Mutating a minibinder against an SMI1/KNR4 family protein

The starting design is a 67-residue minibinder that lays two helices against an SMI1/KNR4 family protein from Actinomycetes. All structures and binding outcomes here are computed predictions, not measurements.

Target sequence: MTPEGGSPVERADPLAVLRRWEAQQGRRLVDPSLAAWDDLDSEAVLRARSAWGPAVPSGTRYWSRRRYLSFGPDGAPERLIEVQLLSAHQPSLRARHSDLLVAGSLGECFWVYALTSTSGGDVHLRTLQDPAGSAWDPAAPGGAASDHDPLWVLPLSRVSARPVLLRAA

Starting binder sequence: MSKLSRREKRRLRRKKFLKKFMKKVRKIYEKDIEKAKNAGDKELLKEIEDEYESIKRLYRIAMKRLE

Predicted complex (target, then binder):
Amino acid sequence: MTPEGGSPVERADPLAVLRRWEAQQGRRLVDPSLAAWDDLDSEAVLRARSAWGPAVPSGTRYWSRRRYLSFGPDGAPERLIEVQLLSAHQPSLRARHSDLLVAGSLGECFWVYALTSTSGGDVHLRTLQDPAGSAWDPAAPGGAASDHDPLWVLPLSRVSARPVLLRAA
Amino acid sequence: MSKLSRREKRRLRRKKFLKKFMKKVRKIYEKDIEKAKNAGDKELLKEIEDEYESIKRLYRIAMKRLE
């Protein structure tokens, strides 16, 4: 028994779990941070910017924080995905200023994937499309008031999407 | 006049969201810029001003797409 817990896919790598799920949906999930060279954007980001315009962030800082792109079978970008790993006890979605602006700008192409893991290693996935246009109340800022980049908080109970069970295998 | 499609309702919500959001963000940055000026911290002031300009540019892009 390893002291590090279960399989790397179940504990530390939401990308592998989500890549499998996206493939089952007919999409190809890409982590742009894995293909970037120094300060250059990856090809995936450049394609997304070509299709969706300058609202798509550039730079490695944005993409290194669990932001992914998902492409359809024709190679066109379909989703910009912000992945959030949430606590099973009090799960809440979080966003910074730049996240909210991207969400508002990309509308239905912007998605939040909320992952909640269980002690048995299974993962529950909730997807939230177009949070700026559907679920989030902009009058309800959260987090510490002393930050000039405050966290906006939305309890997961306010998200109507049904959870999907993702098995590690 | 009073009948809105699901897509138009979402667009209006995004527009309201961004306007309320930017109103709060402006107050935060203007306060922090004033603090940095009063402290005489030129490097911090530039960092805050650069961040604010980036946020304002993203806001203009977002509002243009919603029209």

On the binder's first helix, R10 and R14 form salt bridges with target E108 and D130, respectively, while F17, L18, F21 and V25 cover a largely nonpolar patch around target H97, L100, L101 and W152. The second helix sets I55, L58 and Y59 against target L101, and its R65 hydrogen-bonds to the backbone of target W52 and S105.

Is it worth changing the binder from R to T at position 13 and L to N at position 66? Probably, yes: a large gain in binding is predicted. T13 keeps the arginine's contact with target G133 and adds A135. Where L66 only grazes target G104, N66 hydrogen-bonds to its backbone, and binder Y29 gains a bond to the backbone of target H148. This mutant alone cannot divide the credit, and both mutations pass into the working design.

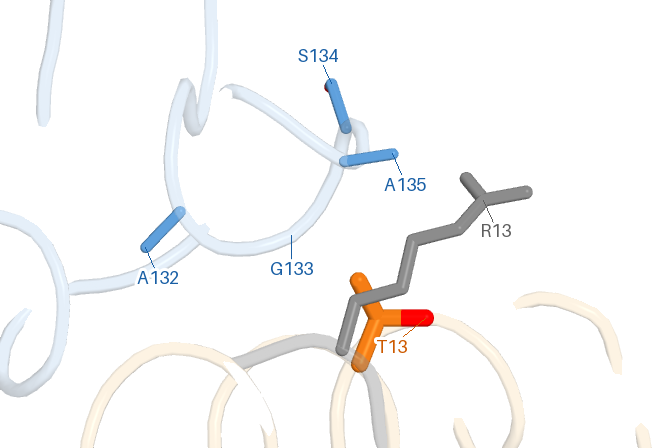
R to T at position 13 is shown beside target G133 and A135, with the old side chain gray, the new one orange and target residues blue. In every panel, a dashed line is a polar contact in that particular model; the description keeps to bonds found in a majority of the models.

What is the verdict on R to A at position 10 with L to I at position 58? Detrimental to predicted binding. Alanine cannot keep R10's salt bridges to target E108 and D130, and I58 retains target L101 but loses S98. The lost charge pairing is a likely cause, though either mutation may contribute.

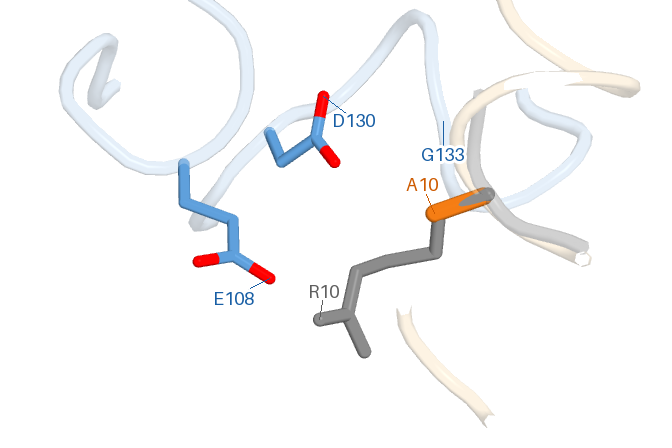
R to A at position 10 is shown with target E108, D130 and G133.

Could K to N at position 31 with A to S at position 62 give a tighter hold? No, a looser hold is expected. Position 31 has no lasting contact with the target either way. S62 still rests on target S105 and adds a hydrogen bond to the backbone of L101, while binder I28 loses target H148. The contacts do not clearly explain the decline, but an extra hydrogen bond evidently guarantees nothing.

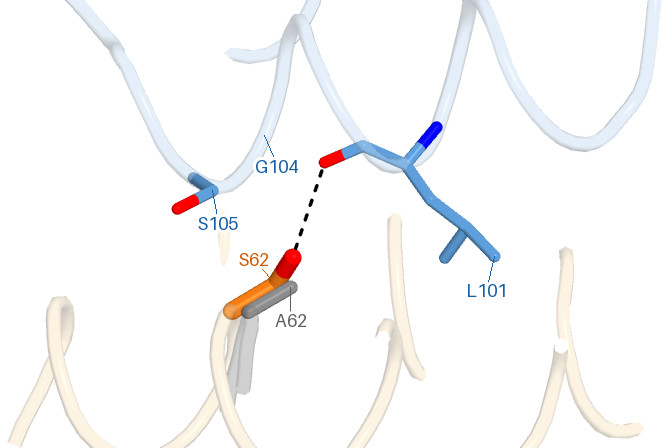
A to S at position 62 is shown with target L101, G104 and S105.

How should R to E at position 14 with Y to F at position 29 be classified? As strongly affinity-reducing, by prediction. R14 lies along the target's G104, G107, A132 and G133 and pairs with D130, while binder Y29 bonds to the backbone of target H148. The mutant cannot be placed reliably, so its contacts are unknown. Glutamate would plausibly repel D130, and phenylalanine lacks tyrosine's bonding hydroxyl.

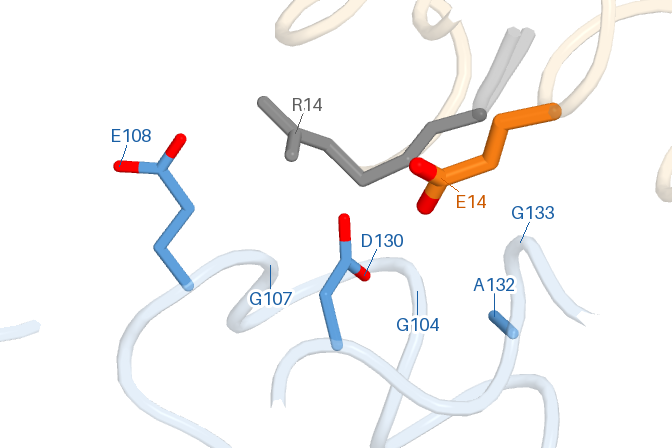
R to E at position 14 is shown with target G104, G107, D130 and A132.

Does L to R at position 18 with V to I at position 25 improve binding? No, predicted binding is far worse. In the working design, L18 sits against target L101 and G104, and V25 against target H97. No trustworthy arrangement emerges for the mutant. Burying a charge at a nonpolar site is a plausible problem, though isoleucine's added bulk may also matter.

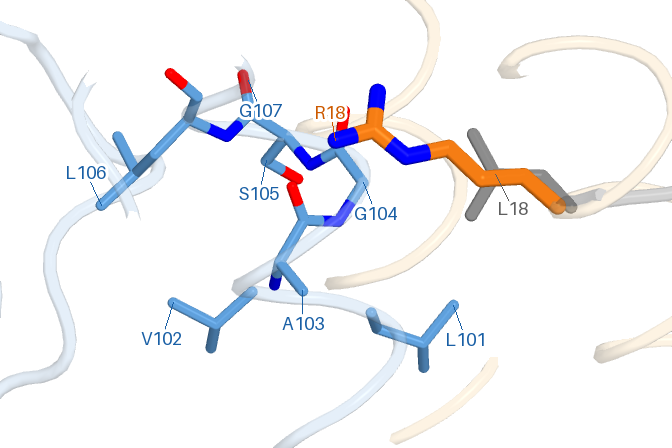
L to R at position 18 is overlaid on the working design's pose near target L101 and G104.

Assume K to L at position 31 and I to K at position 55 are introduced. Is binding predicted to drop? Yes, it is. Position 31 still makes no stable contact. I55 nestles against target H97, S98 and L101, which K55 merely brushes, and binder F21 also loses L101. Poorer nonpolar packing around position 55 seems the likelier cause.

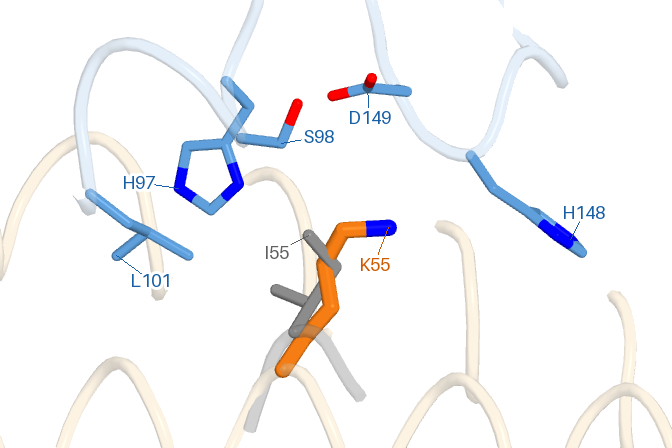
I to K at position 55 is shown with target H97, S98 and L101.

Is F to L at position 21 worth making? Probably, yes: a gain in binding is predicted. Leucine keeps target H97, L100 and W152 but gives up L101. Binder F17 picks up target W136, while binder K20 loses its salt bridge to target D137. A smaller nonpolar side chain may let the helix settle more comfortably. L21 joins the working design.

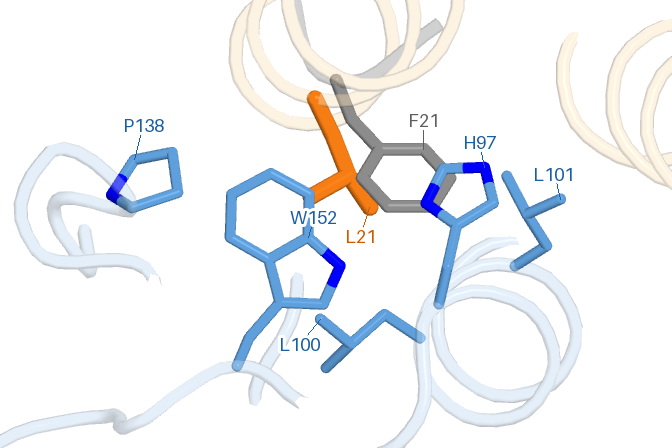
F to L at position 21 is shown with target H97, L100, L101 and W152.

What is the verdict on R to M at position 10 with I to K at position 55? Detrimental, as modelled. M10 touches target D130 but forms neither of arginine's salt bridges. K55 now pairs with target D149 and bonds to the backbone of H148, yet leaves S98 and L101. The new polar contacts apparently fail to repay what the two positions give up.

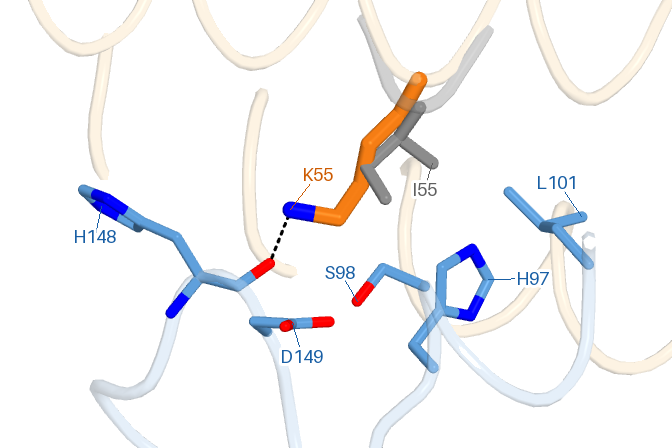
I to K at position 55 is shown with target H97, L101, H148 and D149.

Could L to Q at position 21 tighten the hold? No, the predicted hold is looser. Of leucine's target partners, H97, L100 and W152, glutamine keeps only W152, and binder I55 also loses H97. Leucine's advantage over phenylalanine therefore seems to depend on staying nonpolar as well as being smaller.

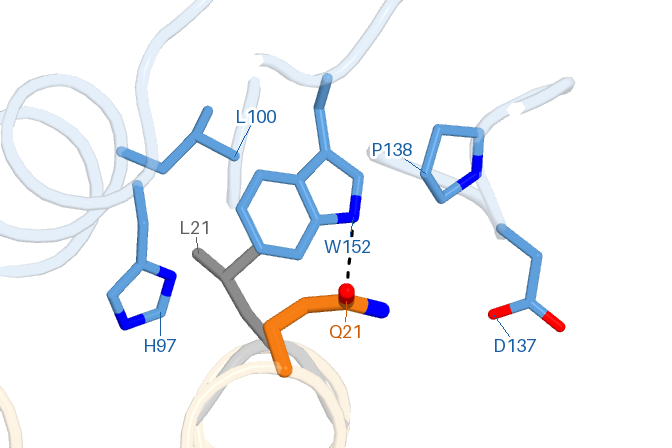
L to Q at position 21 is shown with target H97, L100 and W152.

Is N to L at position 66 affinity-enhancing, affinity-reducing or neutral? It is predicted to be sharply affinity-reducing. The hydrogen bond to the backbone of target G104 gives way to a glancing touch, since leucine has no polar group in its side chain. This reversal isolates position 66 and suggests that N66 supplies much of the first mutant's gain.

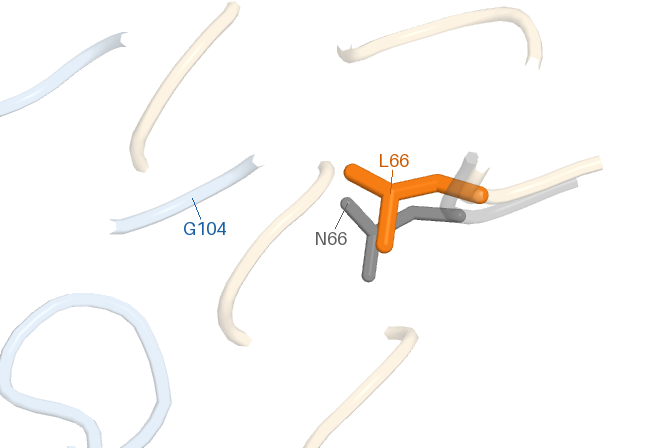
N to L at position 66 is shown with target G104.

Does I to Y at position 55 make the binder bind better? No, it is expected to bind worse. Tyrosine meets the same target residues, H97, S98 and L101, and binder K20 even regains its salt bridge to target D137. The contacts leave the loss unexplained, though the large ring may fit less well than compact isoleucine.

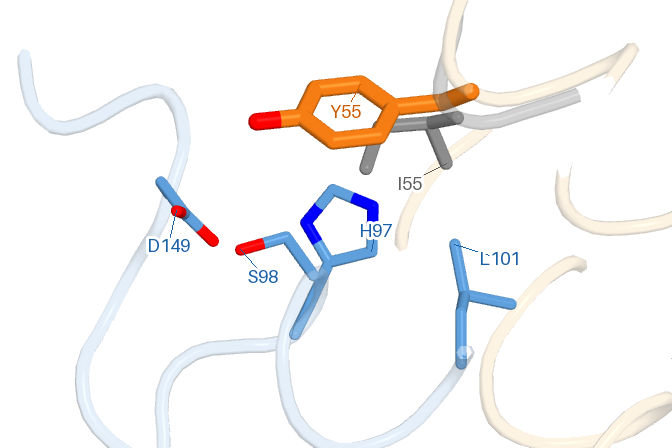
I to Y at position 55 is shown with target H97, S98, L101 and D149.

Suppose F to Y at position 17 and I to V at position 28 are introduced. Is binding predicted to drop? Yes, a drop is predicted. Y17 keeps target L100, A132, W136 and P138 and adds a bond to the L100 backbone. The shorter V28 loses target W152 and only skims P150, and binder L21 loses target H97. Thinner packing or the cost of burying a hydroxyl could be responsible.

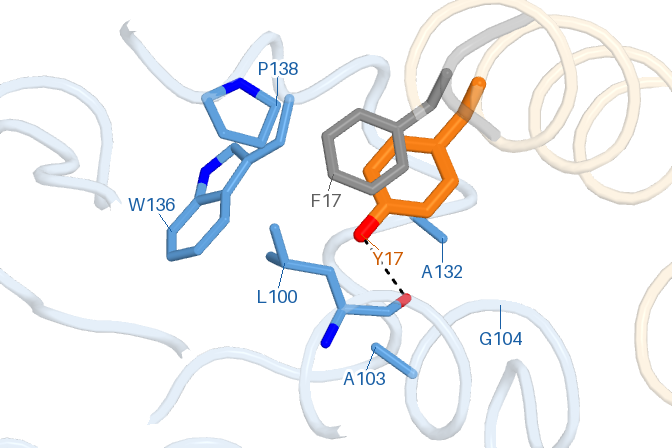
F to Y at position 17 is shown with target L100, A132, W136 and P138.

Are R to Y at position 6 and T to E at position 13 worthwhile? Probably, yes: binding is predicted to rise. Y6 lightly touches target E108, whereas R6 has no consistent partner. E13 keeps threonine's contacts with target G133 and A135, and binder K20 packs and pairs with target D137. Reducing the helix's dense positive charge may help, but neither mutation can be credited alone. Both enter the working design.

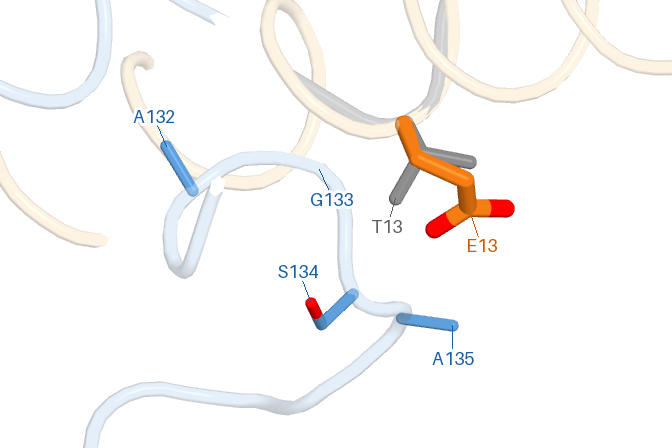
T to E at position 13 is shown with target G133 and A135.

What is the verdict on Y to D at position 59? Detrimental to computed binding. Tyrosine leans on target L101, which the short, charged aspartate scarcely reaches, and binder K20 loses its packing against target D137. Uncovering that nonpolar leucine probably accounts for the cost.

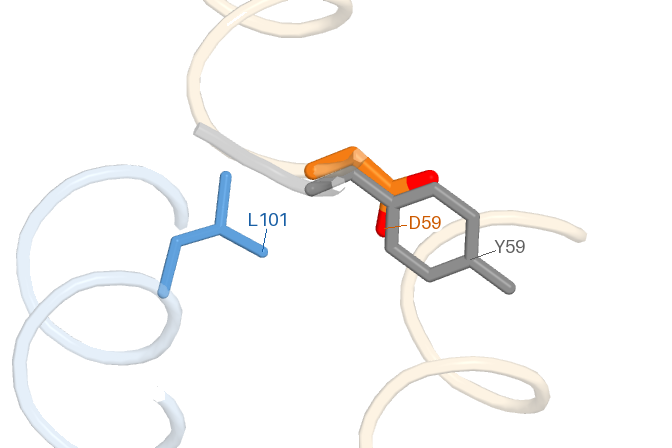
Y to D at position 59 is shown with target L101.

Could L to F at position 18 give a tighter hold? No, the modelled hold loosens. Phenylalanine still meets target L101 and G104, but neighboring contacts rearrange. Some appear, while binder R10, E13 and R14 lose packing against target D130, A135 and G107, respectively. The larger ring may nudge the helix out of its best fit.

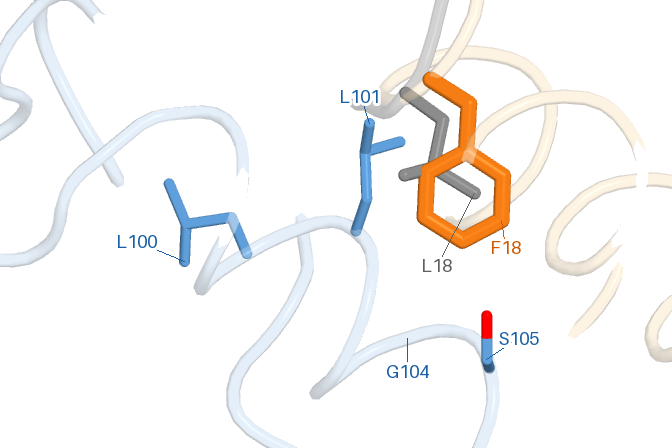
L to F at position 18 is shown with target L101 and G104.

How should I to V at position 61 be classified? As neutral, with predicted affinity about the same. Both side chains rest on target A55, so isoleucine's extra carbon appears to add little. The working design keeps I61.

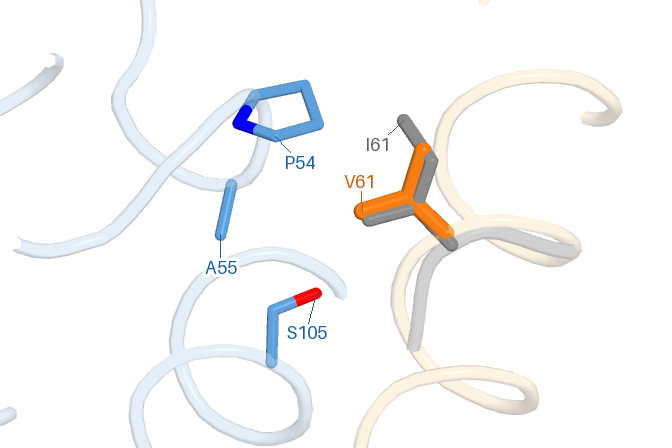
I to V at position 61 is shown with target P54, A55 and S105.

The best design overall carries R to Y at position 6, R to E at position 13, F to L at position 21 and L to N at position 66. It is predicted to bind far better than the start, and its interface is modelled with confidence.

Final binder sequence: MSKLSYREKRRLERKKFLKKLMKKVRKIYEKDIEKAKNAGDKELLKEIEDEYESIKRLYRIAMKRNE

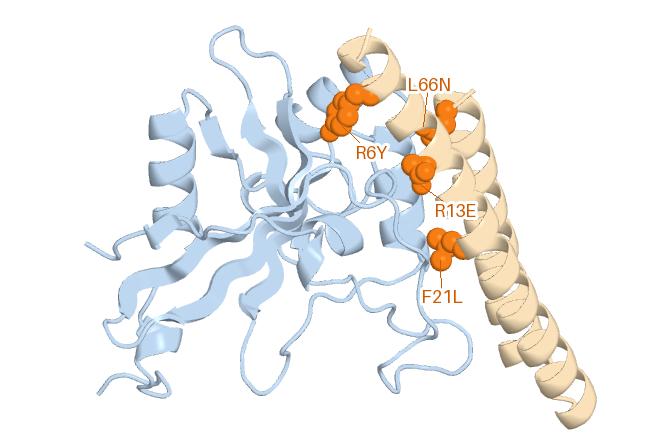
The whole final complex is shown with the target pale blue, the binder pale orange and the side chains that differ from the start as orange spheres.

For this target, the predictions favor a nonpolar center with polar anchors around it. Binder F17, L18, L21, I55, L58 and Y59 cover the target helix around H97, L100 and L101. Single mutations favor leucine over phenylalanine at positions 18 and 21, isoleucine over tyrosine at 55, and tyrosine over aspartate at 59, while position 61 accepts isoleucine or valine. The best-supported anchor is binder N66, whose amide bonds to the backbone of target G104. Arginines at positions 10 and 14, facing the target's acidic E108 and D130, also appear valuable, as does the binder's combination of Y6 and E13, though that evidence comes from paired mutations. The predictions argue against putting polar side chains or extra bulk in the center, removing the anchors, and trading close packing for another hydrogen bond or salt bridge.